Q: The target is a putative pre-16S rRNA nuclease from Actinomycetota: MRALGLDLGTKRIGLATSDISGLIATPHSTLNRSSSVRRDHESIARIVESEEVEIVVVGLPIRMNGELGPAAEAANREAAKLGTVLRVPVIMFDERMTTVAADRALKEANISASRRREFVDRVAAAVMLQTWLDRGCPR

The starting design is a 79-residue minibinder: NPPTEEELIKAAKKIAEKEAKKGDEEAIEILKVVKEYPGVLEEAEKKLKKLLKNIKDPEDALIVAYVVLQSVAMQKKNQ

Predicted structure:
Amino acid sequence: MRALGLDLGTKRIGLATSDISGLIATPHSTLNRSSSVRRDHESIARIVESEEVEIVVVGLPIRMNGELGPAAEAANREAAKLGTVLRVPVIMFDERMTTVAADRALKEANISASRRREFVDRVAAAVMLQTWLDRGCPR
Amino acid sequence: NPPTEEELIKAAKKIAEKEAKKGDEEAIEILKVVKEYPGVLEEAEKKLKKLLKNIKDPEDALIVAYVVLQSVAMQKKNQ
Repeated sequence: MRALGLDLGTKRIGLATSDISGLIATPHSTLNRSSSVRRDHESIARIVESEEVEIVVVGLPIRMNGELGPAAEAANREAAKLGTVLRVPVIMFDERMTTVAADRALKEANISASRRREFVDRVAAAVMLQTWLDRGCPR
Repeated sequence: NPPTEEELIKAAKKIAEKEAKKGDEEAIEILKVVKEYPGVLEEAEKKLKKLLKNIKDPEDALIVAYVVLQSVAMQKKNQ
């Protein structure tokens, strides 16, 4: 099953894809947010079609206190809206992680800032998607 | 010779140790979980092995290793 993992950030969307067998997640690309959510979703739809994606898995933002915050509510609304544009299922997957701490730690390791920012976003999507695959692709 | 998954996870842990000494709260939490749950490093190595199949750049591999270690630690904390 070819899946697309999404990390819906405020500035960037990280994308990862699974292989055709649905066993291995790989970082795919990073989409910089435009001024138009519609355009961003059209870009995702083109990737869904070109990669022959069968399901889209959206990561739920980290909740520090265990409650759904405004970011999680925004992700749910955006995923629902995306679901009206796509012809494949869009589901949420609860994976708590933050890319802010990873970016800081990797900066101290002298990894290039430009490569680091975009790559970390798509890696976060890939780690989320790999976890979903390892758990048997729950819906 | 490219680094192994074990070497990459150890390097990621060292990065977390350095950041924890500076007071980074997320790094402190990662290390607390690693100490409390001995299998976290091995679980991180297994997940890293899958994710590295299509990643050749050593810097990219270290980025993946750190994000994996963080993800696995946070999953254990929430179980």

Where do they meet?

A: Mainly along target helices that present a nonpolar surface, including Ala102, Leu106, Phe119, Val123 and Val127, bordered by charged residues such as Arg104, Glu108, Arg115 and Asp134. The binder lays its fourth helix there, with other helices and loops alongside. Every structure and binding outcome here is predicted, not measured.

Q: Each round mutates the best design so far, initially the starting one. The binder's loop residue Asp24 forms a salt bridge with target Arg104. How does Asp24Ala affect binding?

A: Predicted binding suffers greatly, and the complex can no longer be placed reliably. Alanine cannot pair with arginine, so the bridge probably helps anchor the binder. Asp24 stays.

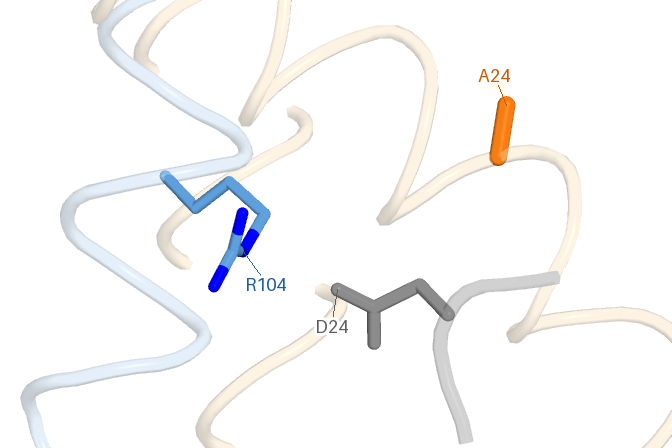
Asp24Ala beside target Arg104, overlaid on the earlier pose, with the old side chain gray, the new one orange and target residues blue. In every panel, a dashed line is a polar contact in that particular model; the description keeps to bonds found in a majority of the models.

Q: In binder helix 4, Glu59 touches target Ile111, and Val67 touches target Val123 and Val127. Would Glu59Asp with Val67Ile give a better binder?

A: Yes, a better one is predicted, and both mutations carry forward. Asp59 still meets Ile111, while Ile67 adds target Met97 and Val120. The extra carbon plausibly fills a hydrophobic hollow, though the two mutations share the credit.

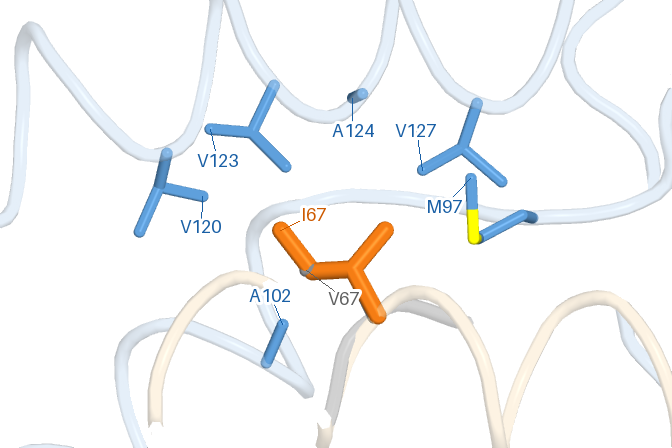
Val67Ile among target Met97, Val120, Val123 and Val127.

Q: Lys50, in binder helix 3, touches target Gln130 and pairs with Asp134. Tyr66, in helix 4, rests on target Ala102, Ala105 and Leu106. How do Lys50Ala and Tyr66Phe alter the interaction?

A: The modelled interaction is greatly diminished, so both are dropped. Ala50 makes no lasting contact, and Phe66 keeps the alanines but loses Leu106. The lost salt bridge, the lost hydroxyl or both could be responsible.

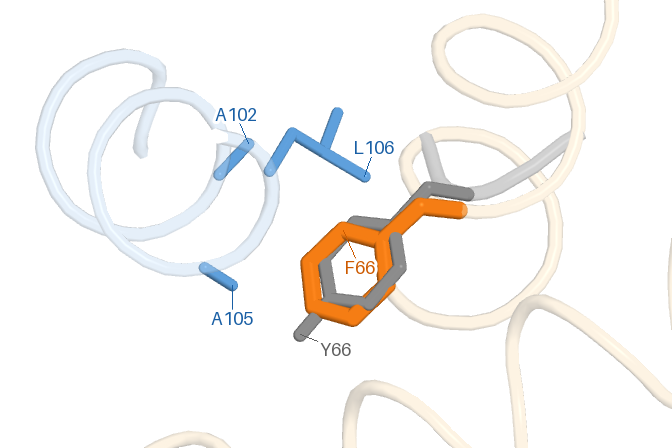
Tyr66Phe with target Ala102, Ala105 and Leu106.

Q: In binder helix 4, Ser71 grazes target Met97, Val127 and Thr131, while Ala73 has no regular partner. Do Ser71Val and Ala73His leave binding better or worse?

A: Far worse, by prediction, and neither is kept. Val71 settles against Met97 and Val127, and His73 finds no partner. Binder Glu19, Glu26 and Leu62 lose contacts while others form, suggesting a shift, but the contacts don't clearly explain so large a drop.

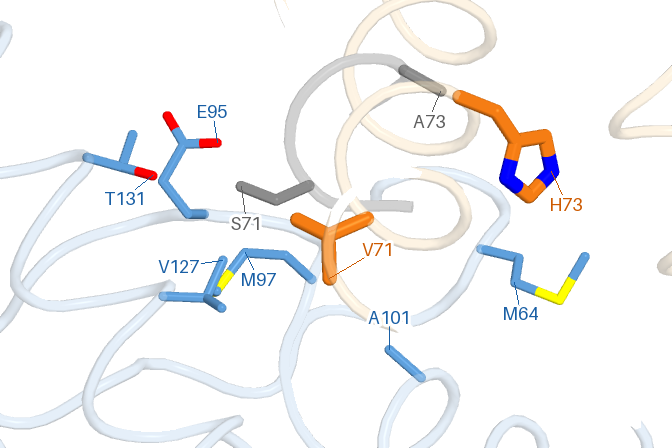
Ser71Val and Ala73His with target Met97, Val127 and Thr131.

Q: Glu26, in binder helix 2, lies against target Ala101. What effect does Glu26Lys have?

A: Predicted binding suffers, so Glu26 remains. Lys26 touches target Met64 instead, and binder Ile15, Glu19 and Leu62 lose contacts. A positive charge may be unwelcome with target arginines in the neighbourhood.

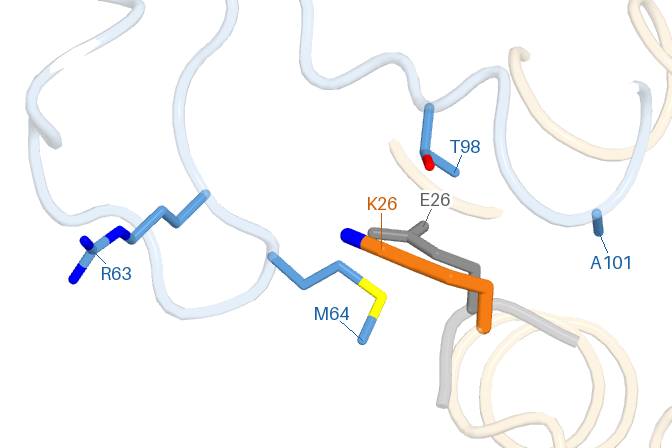
Glu26Lys near target Arg63, Met64 and Ala101.

Q: Glu19, in binder helix 1, touches target Ala105 and Glu108, putting like charges close together. Would ordering Glu19Ser get me a better binder?

A: Yes, according to the prediction, and Ser19 is adopted. It only brushes those residues, and binder Lys22 loses its salt bridge to Glu108. Relief from repulsion between the glutamates apparently outweighs those losses.

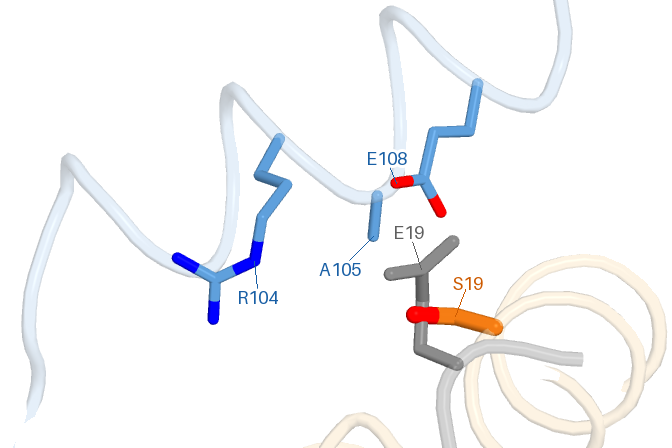
Glu19Ser beside target Ala105 and Glu108.

Q: The binder's loop residue Asp57 currently has no steady partner, and Gln75, in helix 4, hydrogen-bonds to target Arg135. What do Asp57His and Gln75Asp do to the interaction?

A: They are predicted to enhance it, and both join the best design so far. His57 lies against target Arg115 and hydrogen-bonds to it, while binder Asp59 and Ile63 also reach that arginine. Asp75 forms a salt bridge with Arg135. Firmer holds on either arginine could explain the gain.

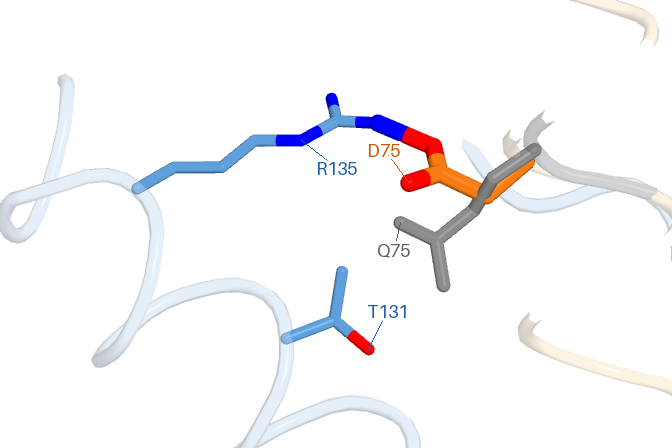
Gln75Asp with target Thr131 and Arg135.

Q: Gln70, in binder helix 4, rests against target Met97. Is binding better or worse with Gln70Lys?

A: The prediction is far worse, so Gln70 stays. Lys70 hydrogen-bonds to the backbone of target Val100, but binder Ile67 loses Met97 and the bridge from binder Asp24 to target Arg104 disappears. Fitting a charge into this largely nonpolar spot probably disturbs the surrounding interface.

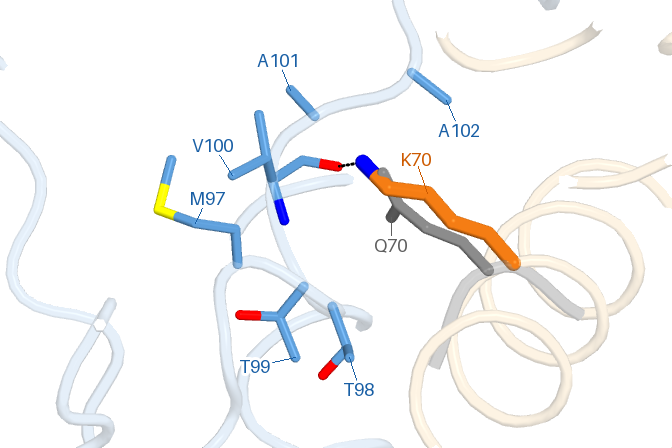
Gln70Lys near target Met97, Val100 and Ala102.

Q: Besides Gln70 on target Met97, binder helix 4 carries Asn78, which touches and hydrogen-bonds to target Arg96. How would you characterise Gln70Ile with Asn78Asp?

A: Unfavourable: computed binding suffers, and both are discarded. Ile70 trades Met97 for target Ala102, while Asp78 forms a salt bridge with Arg96. Losing Met97 may cost more than the bridge returns, but neither mutation can be singled out.

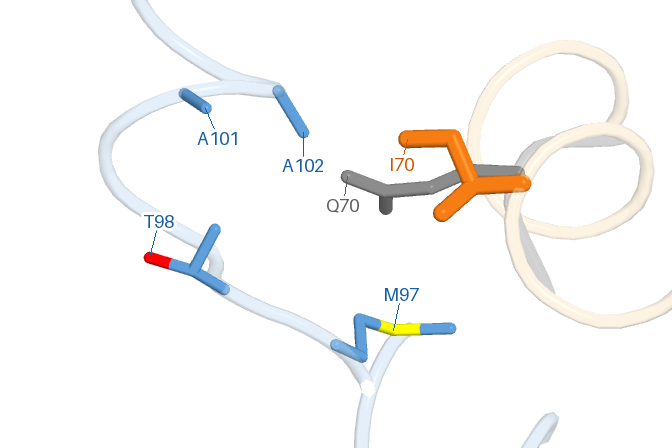
Gln70Ile with target Met97 and Ala102.

Q: Leu51, in binder helix 3, nestles among target Ala25, Ala126, Val127 and Gln130, and Tyr66 covers target Ala102, Ala105 and Leu106. Would Leu51His with Tyr66Ala make a better binder?

A: No, a worse one is expected, and neither is retained. The binder adopts a different pose, with His51 against target Asp19 and Ile24, and Ala66 against target Ala101. Making one hydrophobic side chain polar and truncating another likely removes support for the original arrangement.

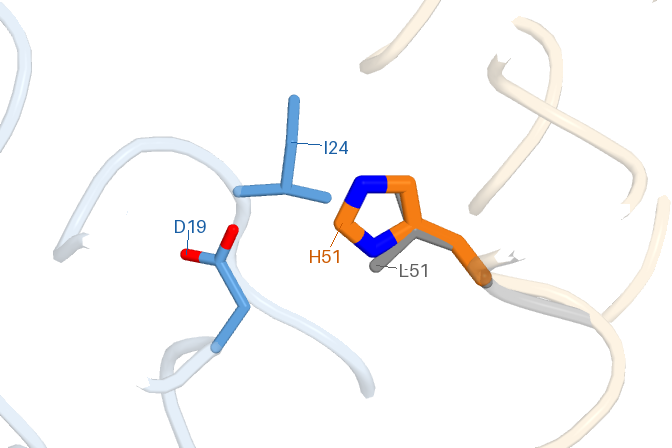
Leu51His near target Asp19 and Ile24, with the old binder overlaid on the new pose.

Q: Leu51 sits in that same niche, and binder Ile67 contacts target Met97, Val120, Val123 and Val127. How do Leu51Ile and Ile67Thr change the interaction?

A: It is diminished in the prediction, so Leu51 and Ile67 remain. Ile51 loses target Ala25, and Thr67 loses Val120. Isoleucine branches closer to the backbone than leucine, and threonine is small and polar, so each may fill its space less well.

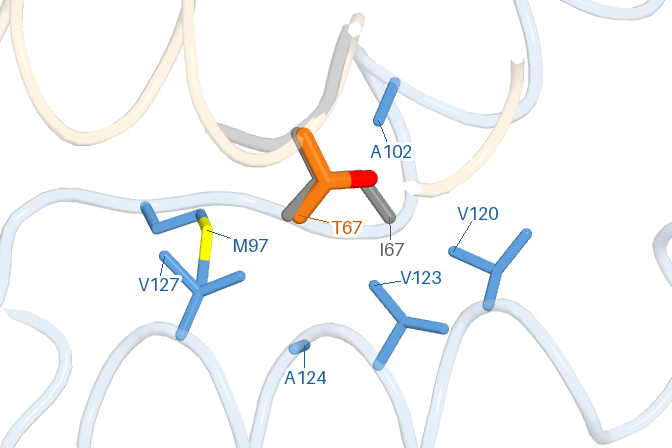
Ile67Thr among target Met97, Val120, Val123 and Val127.

Q: Lys47, in binder helix 3, hydrogen-bonds to target Thr131. Does Lys47Arg bind better or worse than the best design so far?

A: Worse, as modelled, so lysine stays. Arg47 keeps the hydrogen bond, but binder Leu51 slips off target Ala25. The bulkier group may nudge helix 3, though the contacts offer little explanation.

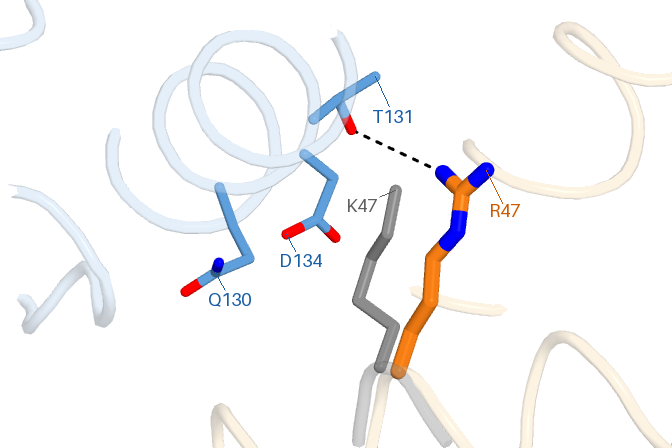
Lys47Arg near target Gln130, Thr131 and Asp134.

Q: Binder Ile67 occupies the hollow by target Met97 and the valines, and Lys77, further along helix 4, hydrogen-bonds to the backbone of target Met64. What is the effect of Ile67Trp with Lys77Phe?

A: Predicted binding suffers badly, and both are rejected. Trp67 spreads to target Thr98, Thr99, Ala102 and Ala124 but loses Met97 and Val127. Phe77 only skims Met64 and cannot make the hydrogen bond. Tryptophan may be too large for the hollow, though the lost bond could also contribute.

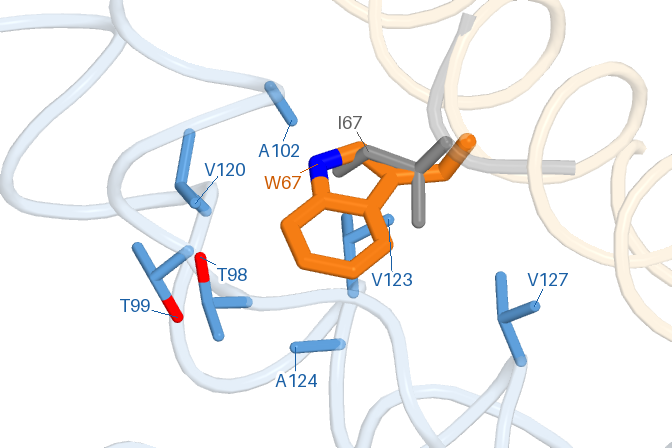
Ile67Trp among target Thr98, Thr99, Ala102, Val120, Val123, Ala124 and Val127.

Q: Binder His57 lies against target Arg115 and hydrogen-bonds to it. Would returning to the starting residue with His57Asp give a better binder?

A: No, a worse one is predicted, so His57 is kept. Despite its complementary charge, Asp57 holds no steady contact. Binder Asp59 and Ile63 lose Arg115, and binder Asp60 loses its salt bridge to it. This lone reversal shows that histidine contributes, probably by holding the arginine where its neighbours can reach it.

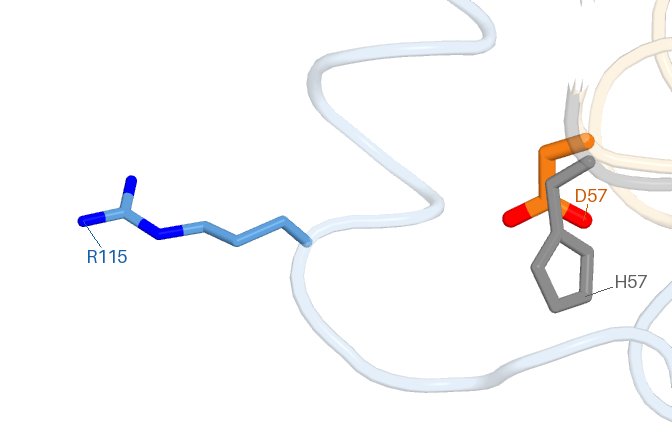
His57Asp beside target Arg115.

Q: Lys22, in binder helix 1, touches target Glu108, and Ser71 lightly contacts target Met97, Val127 and Thr131. How do Lys22Tyr and Ser71Leu alter the interaction?

A: They sharply diminish it in the prediction, leaving no dependable pose, and neither carries forward. Both designs that enlarge position 71 fare badly, which suggests limited room there. Each includes another mutation, however, and here removing the positive charge beside Glu108 could also matter.

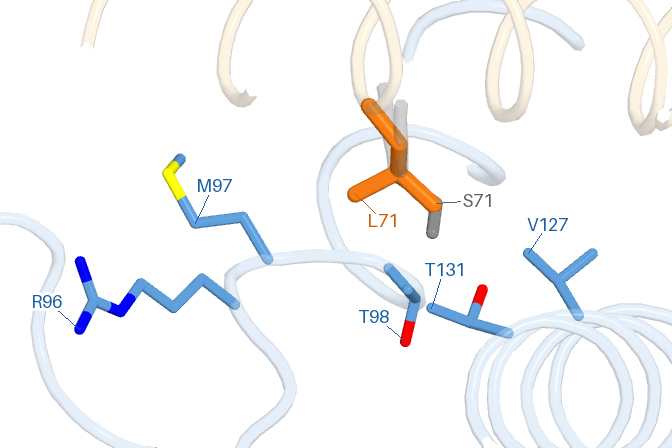
Ser71Leu near target Met97, Val127 and Thr131.

Q: Asp59, early in binder helix 4, touches target Arg115. Does Asp59Arg leave binding better or worse?

A: Much worse, by prediction, so Asp59 stays. Arg59 rests on target Ile111 instead, while binder His57 loses Arg115 and binder Asp60 loses its bridge to it. Repulsion between the two arginines likely breaks up this cluster.

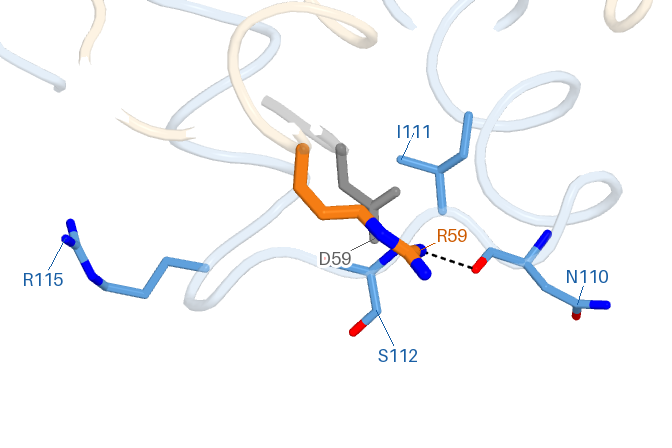
Asp59Arg near target Ile111 and Arg115.

Q: Binder Glu26 now touches target Met64 and Ala101, and binder Gln70 touches target Met97. What effect do Glu26Val and Gln70Met have?

A: Neutral: predicted binding is about unaltered, and the best design so far stands. Val26 keeps both partners, and Met70 keeps Met97 while adding target Ala102. Both positions seem to accept uncharged replacements that preserve their contacts, although a gain could be masking a loss.

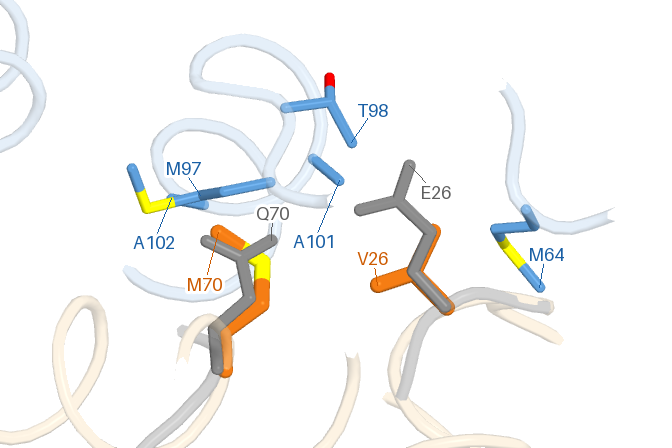
Glu26Val and Gln70Met with target Met64, Met97, Ala101 and Ala102.

Q: Binder His57 holds target Arg115, and Met74, in helix 4, lies against target Arg96. Would His57Asp with Met74Phe be a better binder to order?

A: No, it is predicted to be worse, and neither is adopted. Phe74 keeps Arg96 and adds target Met64, but the contacts around Arg115 fall away as with His57Asp alone. That probably accounts for the decline, and phenylalanine does not make up for it.

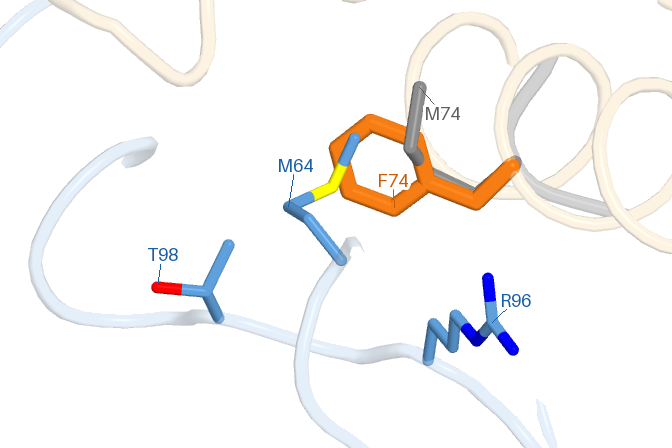
Met74Phe with target Met64 and Arg96.

Q: Which design is the best overall?

A: The one carrying Glu19Ser, Asp57His, Glu59Asp, Val67Ile and Gln75Asp. It is predicted to bind far better than the start, with a confidently modelled interface: NPPTEEELIKAAKKIAEKSAKKGDEEAIEILKVVKEYPGVLEEAEKKLKKLLKNIKHPDDALIVAYIVLQSVAMDKKNQ

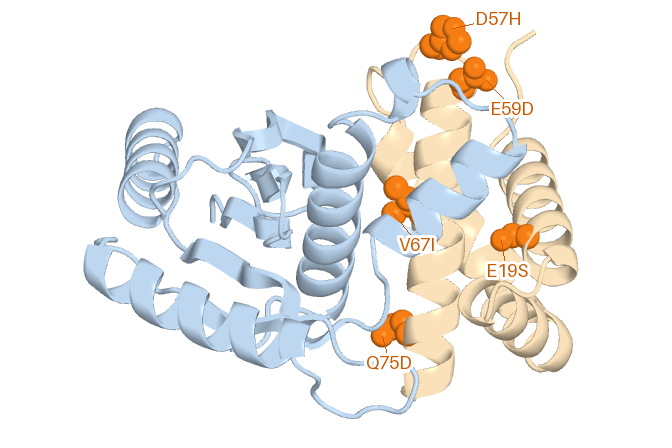
The final complex, with the target pale blue, the binder pale orange and side chains that differ from the start as orange spheres.

Q: What does this target want from a binder?

A: The predictions favor a closely fitted hydrophobic centre. Binder Ile67 sits among target Met97, Val120, Val123 and Val127, binder Leu51 by target Ala25 and Ala126, and binder Tyr66 over target Ala102, Ala105 and Leu106. Binder Ile63 and Val64 cover target Phe119. Designs that alter the size, shape or polarity of the final residues at 51, 66 or 67 fare worse, though always with paired mutations.

Around that centre, they favor partners for the target's charges. The clearest cases are binder Asp24 for target Arg104, and binder His57, alongside Asp59 and Asp60, for target Arg115. Less directly supported are binder Asp75 for target Arg135 and binder Lys50 for target Asp134. Binder position 47 prefers lysine to arginine, and position 19, facing target Glu108, prefers small, neutral serine to glutamate.

They argue against positive charges at binder positions 26, 59 and 70 and, more tentatively, against bulk at 71. A new contact is not enough in itself: the favored side chains fit their own site while leaving the main anchors in place.